The starting design is an antibody Fv that sits over a loop and the adjoining helix of its target, a ferrous iron transporter FeoA-like domain-containing protein. The structures are predictions, and every change in binding is a computational judgement of those interfaces, with nothing measured.

Target: MKTLGDVAVGDSSVIVKLHGTGALRRHLMDMGLIKGTAFKVVKVAPLGDPVQITVRGYELSIRKEEAAIVEVE

Starting Fv: VH: QVQLQQSGAELVRPGTSVKVSCKASGYTFTDHATQWIKQRPGQGLEWIGVIDQAVGYTDYNANFKGKATLTADKSSSIVYMQLSSLTSDDSAVYFCAREDDDDFIALEYWGQGTTLTVSS VL: DVVMTQTPLSLPVSLGDQASISCSSSQSLLDSDGNTYLHWYLQKPGQSPKLLIYKASNRFSGVPDRFSGSGSGTYFTLKISRVEAEDLGVYFCSQNLQEPETFGGGTKLEIK

Predicted complex (target, then binder):
């Protein structure tokens, strides 16, 4: 299974499923990370946290632990 | 049909550890997170924590950090809860429960419970 | 942690009575998605809890329509229009808007 945390800088993918708890899932959905959404990884901070992505024309910073529960294509 | 089959009752001594199992059947194991709930006699329900076995994510109630450890075996469809450094306060019935696939709205299916008795 | 408070602790009834159980939360359970993350469970003697009502007012599959949930924000009510023997047990409300998930202390529905 591939996660958002596995996507290299400069690459794009599509969200397949949000894992995790209901509260964590709701948080990610509120940020616009829902099934079928395309995104691109634009940079990763030196310690791997946070991961910066673009989605729907805006930028998001994703915690490493959050990126690890987002299943992607 | 969805089933969560828990391991049998345990009678253990203080200071030891125990590992309770929860075997899932009737659904795709990696599609649903599993939660653990404690119920002491005459007391309410207390959330222990959650494991999303698909990605290895765990989170714990602060009251159980250092006490409970959740793991899973995807090949056998079993979730485990290890309780360490047992005391009489750990005597309780422990339930595993499955979250809903969409929106994680509630705990739809529960195991039958595992009674743990810690006695000297 | 979100504190869940149930009243009454014990509710003696006769079969056929209407029963009403209250649950309050220390903070709103309404999320920005428009859903209220308040759920009701019934634990019959010697059994595990079973889901009755999710998101304040939705009956879970197979739950009789004599059960209804209502409320929003911080105050919620579970009603049983005509109590049957199979309805006896301990009722718990819960919230999972915020971790840790928390439960009310329970309301025992029993025959007087």
């Amino acid at each position: 299974m591939k996660t958002l945390g596995d996507v290299a800088v400069g690459d794009s993918s599509v969200i397949v499923k949000l894992h995790g708890t209901g509260a964590l899932r709701r948080h990610l959905m509120d940020m616009g990370l829902i099934k079928g959404t395309a995104f691109k990884v634009v940079k990763v901070a030196p310690l791997g946290d946070p991961v910066q992505i673009t989605v729907r024309g805006y930028e998001l910073s994703i915690r490493k632990e959050e990126a690890a529960i987002v299943e992607v294509e | 049909q969805v089933q969560l089959q828990q391991s049998g009752a345990e009678l253990v001594r203080p200071g030891t550890s125990v590992k309770v199992s929860c075997k899932a059947s009737g659904y795709t194991f990696t599609d649903h997170a599993t939660q653990w709930i404690k119920q002491r006699p005459g007391q309410g329900l207390e959330w222990i924590g959650v494991i999303d076995q698909a990605v290895g994510y765990t989170d714990y109630n602060a009251n159980f950090k250092g006490k409970a450890t959740l793991t899973a075996d995807k090949s056998s469809s079993i979730v485990y809860m290890q309780l360490s450094s047992l005391t009489s306060d750990d005597s309780a019935v422990y339930f595993c429960a499955r979250e809903d696939d969409d929106d994680f709205i509630a705990l739809e299916y529960w195991g039958q419970g595992t009674t743990l008795t810690v006695s000297s | 942690d979100v504190v869940m408070t149930q009243t009454p602790l014990s509710l003696p009834v006769s079969l056929g009575d209407q029963a009403s159980i209250s649950c309050s939360s220390s903070q709103s359970l309404l999320d920005s998605d428009g859903n209220t993350y308040l759920h009701w469970y019934l634990q019959k003697p010697g059994q595990s809890p079973k889901l009755l009502i999710y998101k304040a007012s939705n009956r879970f599959s197979g739950v009789p329509d004599r059960f209804s949930g209502s409320g929003s924000g911080t105050y919620f009510t579970l009603k049983i229009s005509r109590v049957e023997a199979e309805d006896l047990g301990v009722y718990f409300c819960s919230q999972n808007l915020q971790e840790p998930e928390t439960f009310g202390g329970g309301t025992k529905l029993e025959i007087k």

Numbering is sequential along each chain. Binder residues carry VH or VL; unprefixed residues are the target's.

CDR-H2 covers the target loop: VH D52 hydrogen-bonds to the G20 backbone, VH V50 rests on T21, VH V55 on M1, H19 and I69, and VH Y57 on G20, L24 and I69. In CDR-H3, VH D101 pairs with K17 and VH F104 lies against R25 in the helix. The light chain surrounds R26, while VL E99 hydrogen-bonds to T21 and VL D31 sits near the similarly charged D30.

## Candidate 1: VH D31P, VL Y37W

With VH D31P and VL Y37W, the predicted outcome is a decline in binding. Originally, the VH D31 backbone in CDR-H1 hydrogen-bonds to K17, and VL Y37 in CDR-L1 lies against R26. The mutant cannot be placed reliably, so we can only speculate that proline constrains its loop or tryptophan crowds the arginine.

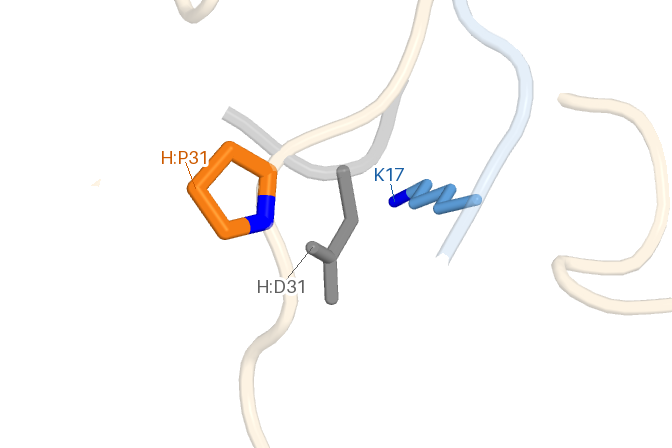
VH D31P beside K17, with the old side chain gray, the new one orange and target residues blue. In every panel, a dashed line is a polar contact in that particular model; the text goes by what most predictions agree on, which may be fewer bonds.

## Candidate 2: VL N96D, VL E101Y

VL N96D and VL E101Y, both in CDR-L3, give a computed improvement. VL D96 keeps the backbone hydrogen bond to R26 and may add favorable charge nearby. VL Y101 hydrogen-bonds to the G22 and A23 backbone, where glutamate had no lasting contact. That plausibly helps, since the start of a helix often leaves backbone groups unpaired. Both mutations enter the working design.

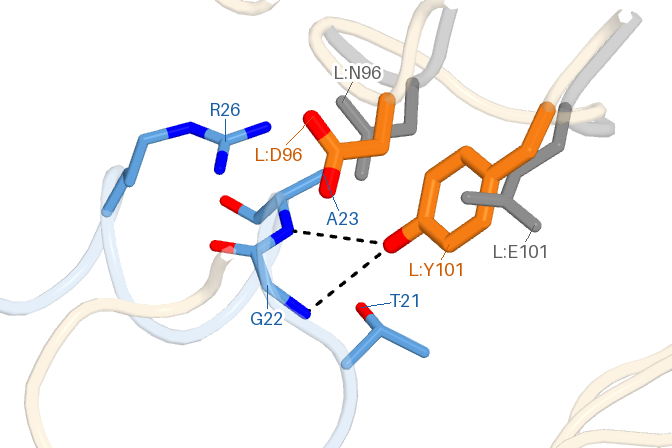
VL N96D and VL E101Y with T21, G22, A23 and R26.

## Candidate 3: VH D100G, VL Y37G

Here VH D100G and VL Y37G lower the predicted affinity. VH D100 only grazes R25, whereas VL Y37 gives R26 a ring to rest on; neither glycine holds a contact. VH F104 also leaves G22 and M29, so the added flexibility may unsettle the surrounding interface.

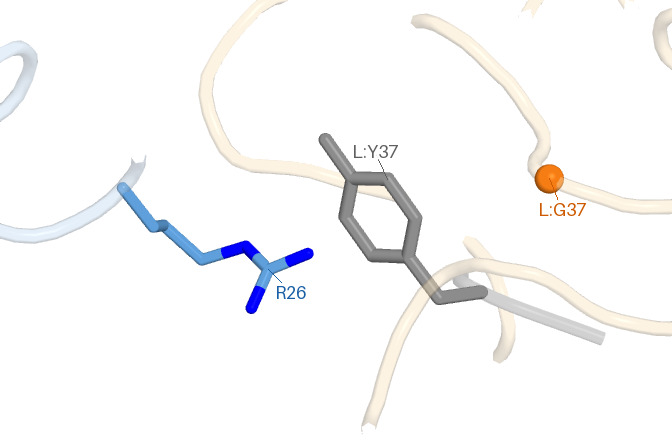
VL Y37G beside R26.

## Candidate 4: VH D52L, VL D96E

For modelled binding, VH D52L with VL D96E is severely detrimental. In the working design, VH D52 hydrogen-bonds to H19 and the G20 backbone, and the VL D96 backbone binds R26. No trustworthy pose emerges for the mutant. Leucine's side chain cannot hydrogen-bond, a likely cost, though the longer glutamate may contribute.

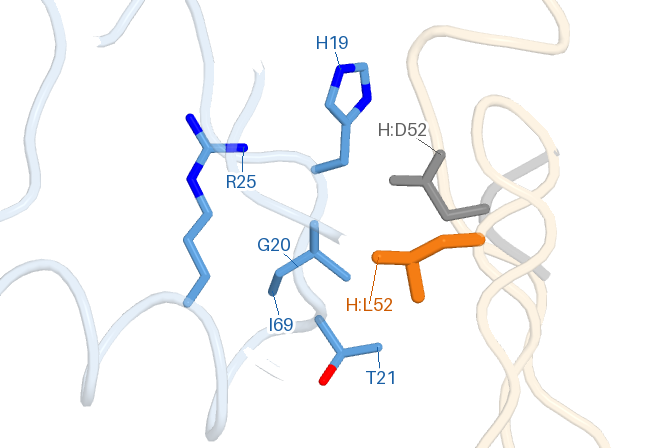
VH D52L with H19, G20, T21, R25 and I69.

## Candidate 5: VH E99I, VL L97S

Carrying VH E99I and VL L97S, the binder is expected to attach less firmly. VH E99 in CDR-H3 gives up a salt bridge with R25 for isoleucine packing on T21, while VL S97 preserves leucine's backbone bond to R26. VL D31 gains a bridge to R26, but that apparently cannot offset the lost charge pair and thinner packing along G20, T21 and G22.

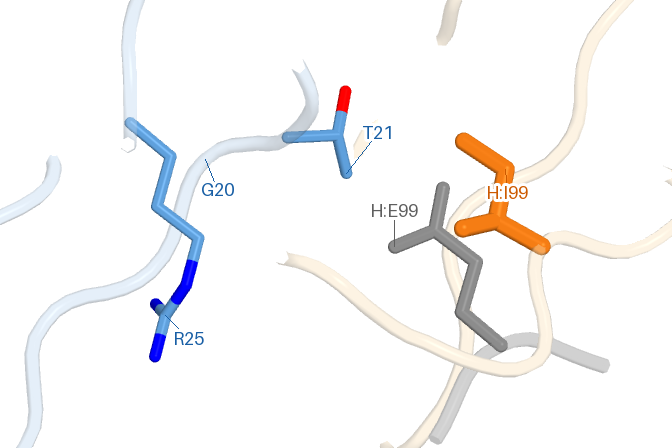
VH E99I with G20, T21 and R25.

## Candidate 6: VH F104Q, VH E108A

The variant with VH F104Q and VH E108A is predicted to bind far more avidly than the working design. The contacts don't explain this. VH F104 lies across G22, R25, R26 and M29, with a backbone bond to R26, and glutamine retains none of that. VH 108 makes no persistent target contact before or after. Removing its charge might help CDR-H3 settle, but the effects are not separated. Both mutations are kept.

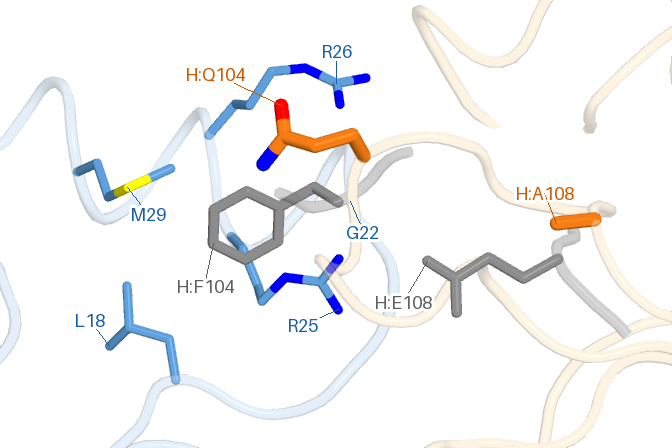
VH F104Q and VH E108A with L18, G22, R25, R26 and M29.

## Candidate 7: VL S32D, VL Y101S

Introducing VL S32D and VL Y101S brings a decline in computed binding. VL S32 hydrogen-bonds to D30, and aspartate instead sets one negative charge against another. VL S101 loses tyrosine's packing on T21 and its bond to the G22 backbone, presumably for lack of reach. Either could account for the result.

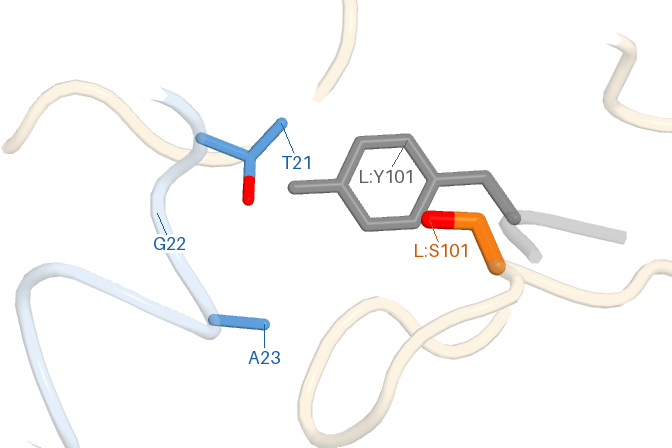
VL Y101S with T21, G22 and A23.

## Candidate 8: VH D52T, VH Y57F

VH D52T with VH Y57F is a large predicted regression. Threonine still touches H19 and G20 but loses aspartate's hydrogen bonds to them. VH F57 keeps L24 and I69 while shifting from G20 toward E65 and A68, and VL Y101 loses its G22 bond. Extra packing seems a poor substitute for these polar contacts.

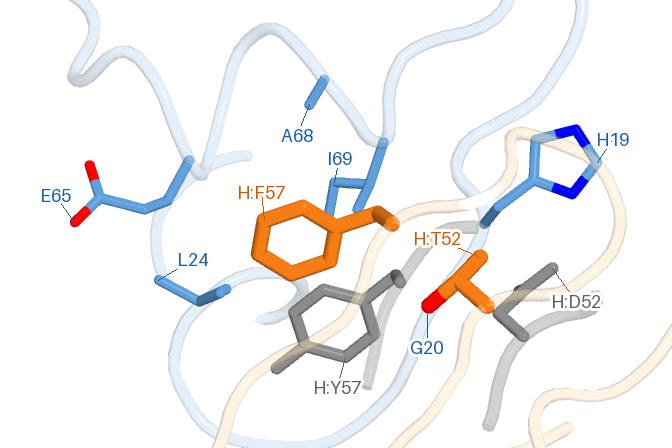
VH D52T and VH Y57F with H19, G20, L24, E65, A68 and I69.

## Candidate 9: VL D31Q, VL Y37Q

Together, VL D31Q and VL Y37Q sharply lower the modelled affinity. VL Q31 removes the like charge near D30 and rests on M29, but VL Q37 abandons tyrosine's contact with R26, and the whole pose shifts. Any relief of repulsion is apparently outweighed, perhaps by losing the ring.

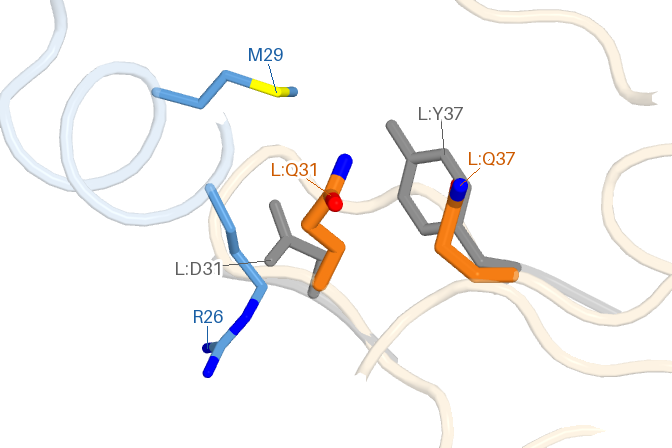
VL D31Q and VL Y37Q with R26 and M29, the old binder overlaid on the new pose.

## Candidate 10: VL L97V, VL Y101E

For predicted binding, VL L97V with VL Y101E is about neutral. Valine, like leucine, only brushes A23 and R26. Glutamate loses tyrosine's contacts with T21 and G22, while VL D31 gains a salt bridge to R26. These may cancel, which would make the tyrosine's contribution replaceable. Neither mutation is kept.

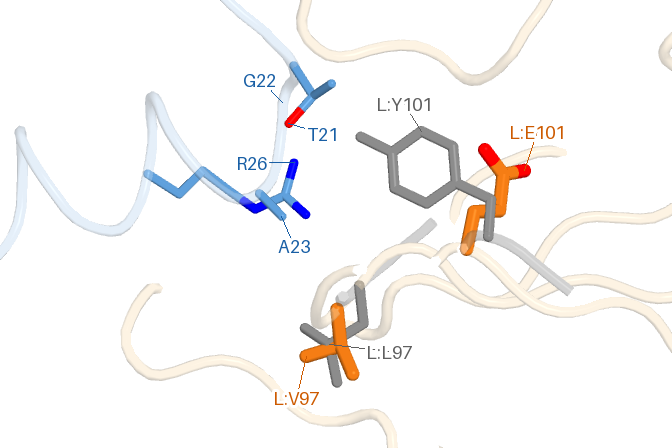
VL L97V and VL Y101E with T21, G22, A23 and R26.

## Candidate 11: VL Y37F, VL L97I

With VL Y37F and VL L97I, the binder is expected to hold much less firmly. VL F37 still lies against R26, VL I97 remains marginal, and VL D31 even moves clear of D30, so the contacts offer no explanation. The tyrosine hydroxyl or the shape of VL 97 may matter within the antibody itself.

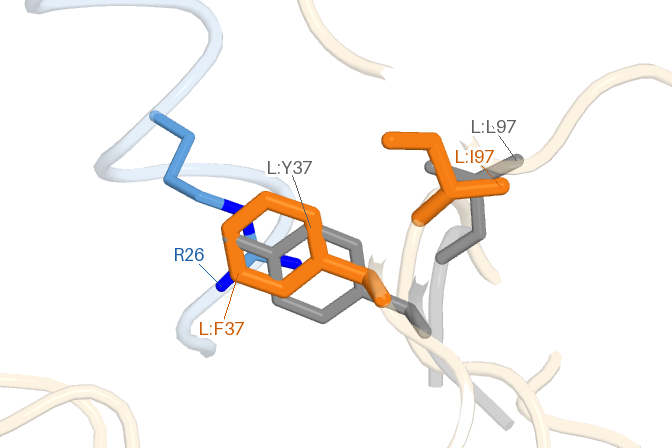
VL Y37F and VL L97I beside R26.

## Candidate 12: VL E99Y, VL Y101T

The VL E99Y, VL Y101T variant is predicted to bind far less avidly. VL Y99 keeps glutamate's packing on T21 but loses the hydrogen bond, and VL T101 drops tyrosine's contacts with T21 and G22. VH D52 also loses its H19 bond, and VL D33 approaches the negative D30. The disturbance seems to spread across both chains.

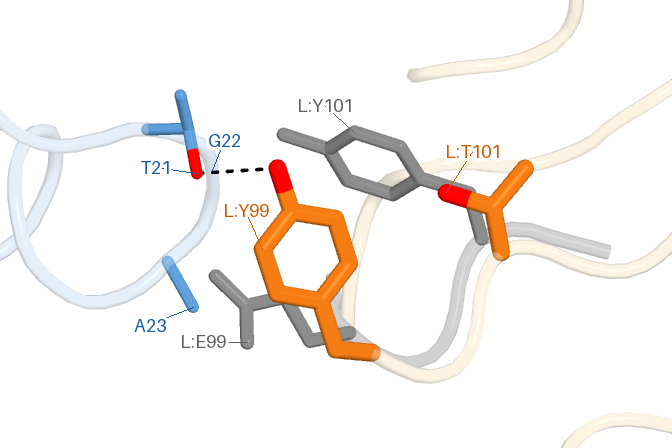
VL E99Y and VL Y101T with T21, G22 and A23.

## Candidate 13: VH D52S, VL D96L

Making VH D52S and VL D96L produces a steep decline in computed binding. Serine keeps the bond to the G20 backbone but lets go of H19. Leucine loses the backbone bond to R26 and scarcely reaches it. VL D31 pairs with R26 and VH I105 meets G22, apparently without making up for the two aspartates.

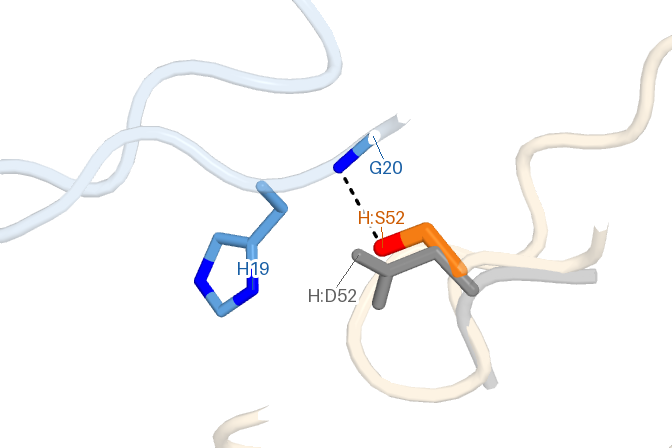
VH D52S with H19 and G20.

## Candidate 14: VH Q104F, VL L97V

VH Q104F with VL L97V is a predicted improvement on the working design. The restored phenylalanine spans G22, R25, R26 and M29, where glutamine held nothing; a ring suits methionine and the long arginine side chains. VL V97 stays peripheral. VH D101 now bridges to R25, and VL D31 trades its proximity to D30 for a bridge to R26. Both mutations are kept. The ring's favorable return hints that VH E108A drove candidate 6, though no variant isolates it.

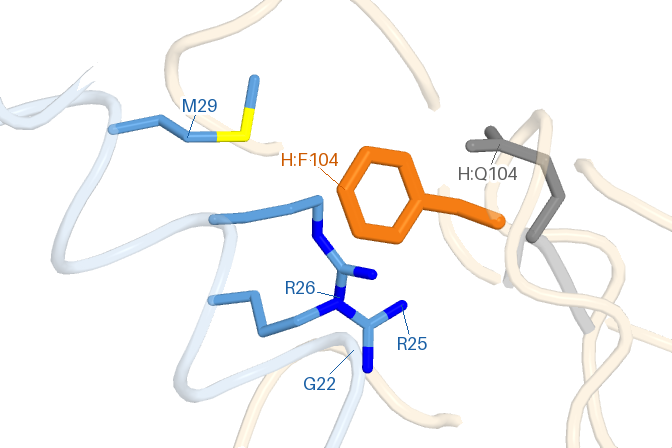
VH Q104F with G22, R25, R26 and M29.

## Candidate 15: VL D31E, VL Y101E

Combining VL D31E with VL Y101E lowers the expected affinity. The longer VL E31 loses the R26 bridge and ends up near D30. VL E101 gives up tyrosine's contacts with T21, G22 and A23, the VH D101 bridge to R25 breaks, and VH F104 loses G22 and R26. Unlike in candidate 10, no new salt bridge appears that might compensate.

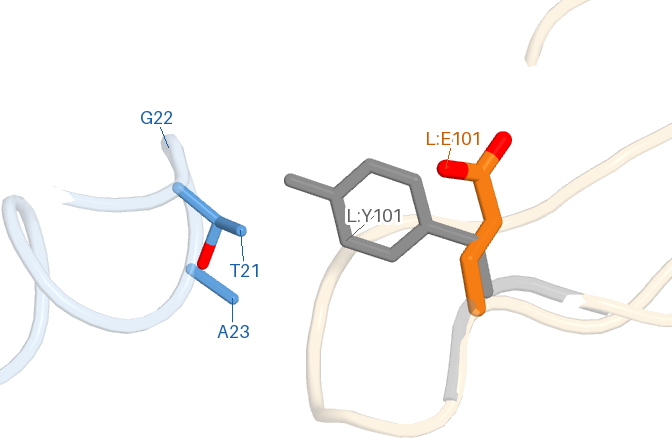
VL Y101E with T21, G22 and A23.

## Candidate 16: VH F104H, VL D96S

For modelled binding, VH F104H with VL D96S is strongly detrimental. Histidine retains only R25 from phenylalanine's broad footprint. Serine keeps the backbone bond to R26 but removes a negative charge. VH D101 loses R25, VH E99 loses its bond to the G22 backbone, and VL D31 returns toward D30. Since glutamine was tolerated at VH 104, the serine may bear much of the cost.

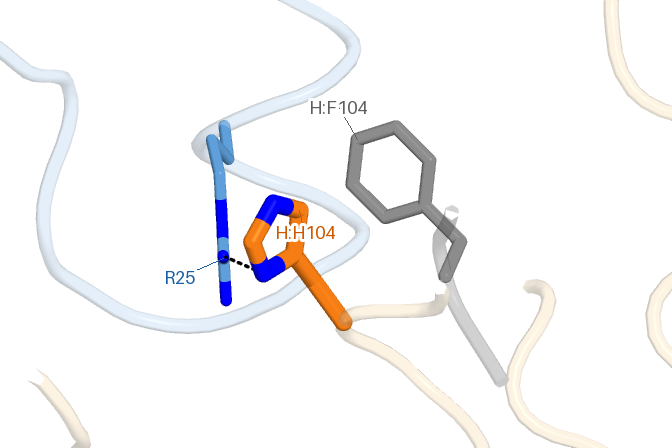
VH F104H beside R25, the old binder overlaid on the new pose.

## What the target wants

The best design is candidate 14, carrying VH E108A and VL N96D, L97V and E101Y. It has a confidently modelled interface and is predicted to bind far better than the start.

Final Fv: VH: QVQLQQSGAELVRPGTSVKVSCKASGYTFTDHATQWIKQRPGQGLEWIGVIDQAVGYTDYNANFKGKATLTADKSSSIVYMQLSSLTSDDSAVYFCAREDDDDFIALAYWGQGTTLTVSS VL: DVVMTQTPLSLPVSLGDQASISCSSSQSLLDSDGNTYLHWYLQKPGQSPKLLIYKASNRFSGVPDRFSGSGSGTYFTLKISRVEAEDLGVYFCSQDVQEPYTFGGGTKLEIK

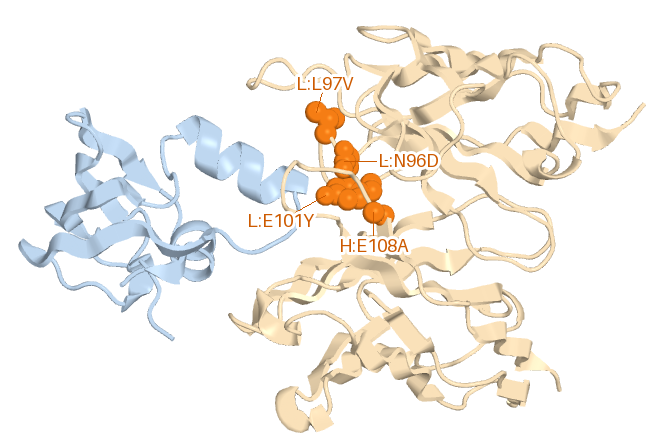
The final complex, with the target pale blue, the binder pale orange and side chains that differ from the start as orange spheres.

Because mutations came in pairs, preferences at individual positions are inferences. Along the loop and the start of the helix, the predictions favor well-placed hydrogen bonds: aspartate at VH 52 for H19 and G20, and glutamate at VL 99 for T21. Tyrosine at VL 101 suits G22 and A23, although one combination tolerates its loss. VH Y57 supplies neighboring packing on L24 and I69.

Around R25 and R26, the predictions favor acids and aromatic rings. VH D101 and VL D31 form the salt bridges, with VH E99 and VL D96 also best left acidic. VL 37 fares best as tyrosine. Phenylalanine at VH 104 covers the helix, accompanied by alanine at VH 108 and valine at VL 97.

Negative charge needs careful placement, because D30 lies close by and appears to prefer the neutral VL S32. The predictions argue against adding or lengthening acids there, and against replacing VH D52, VL D96 or VL Y37, even with close chemical relatives.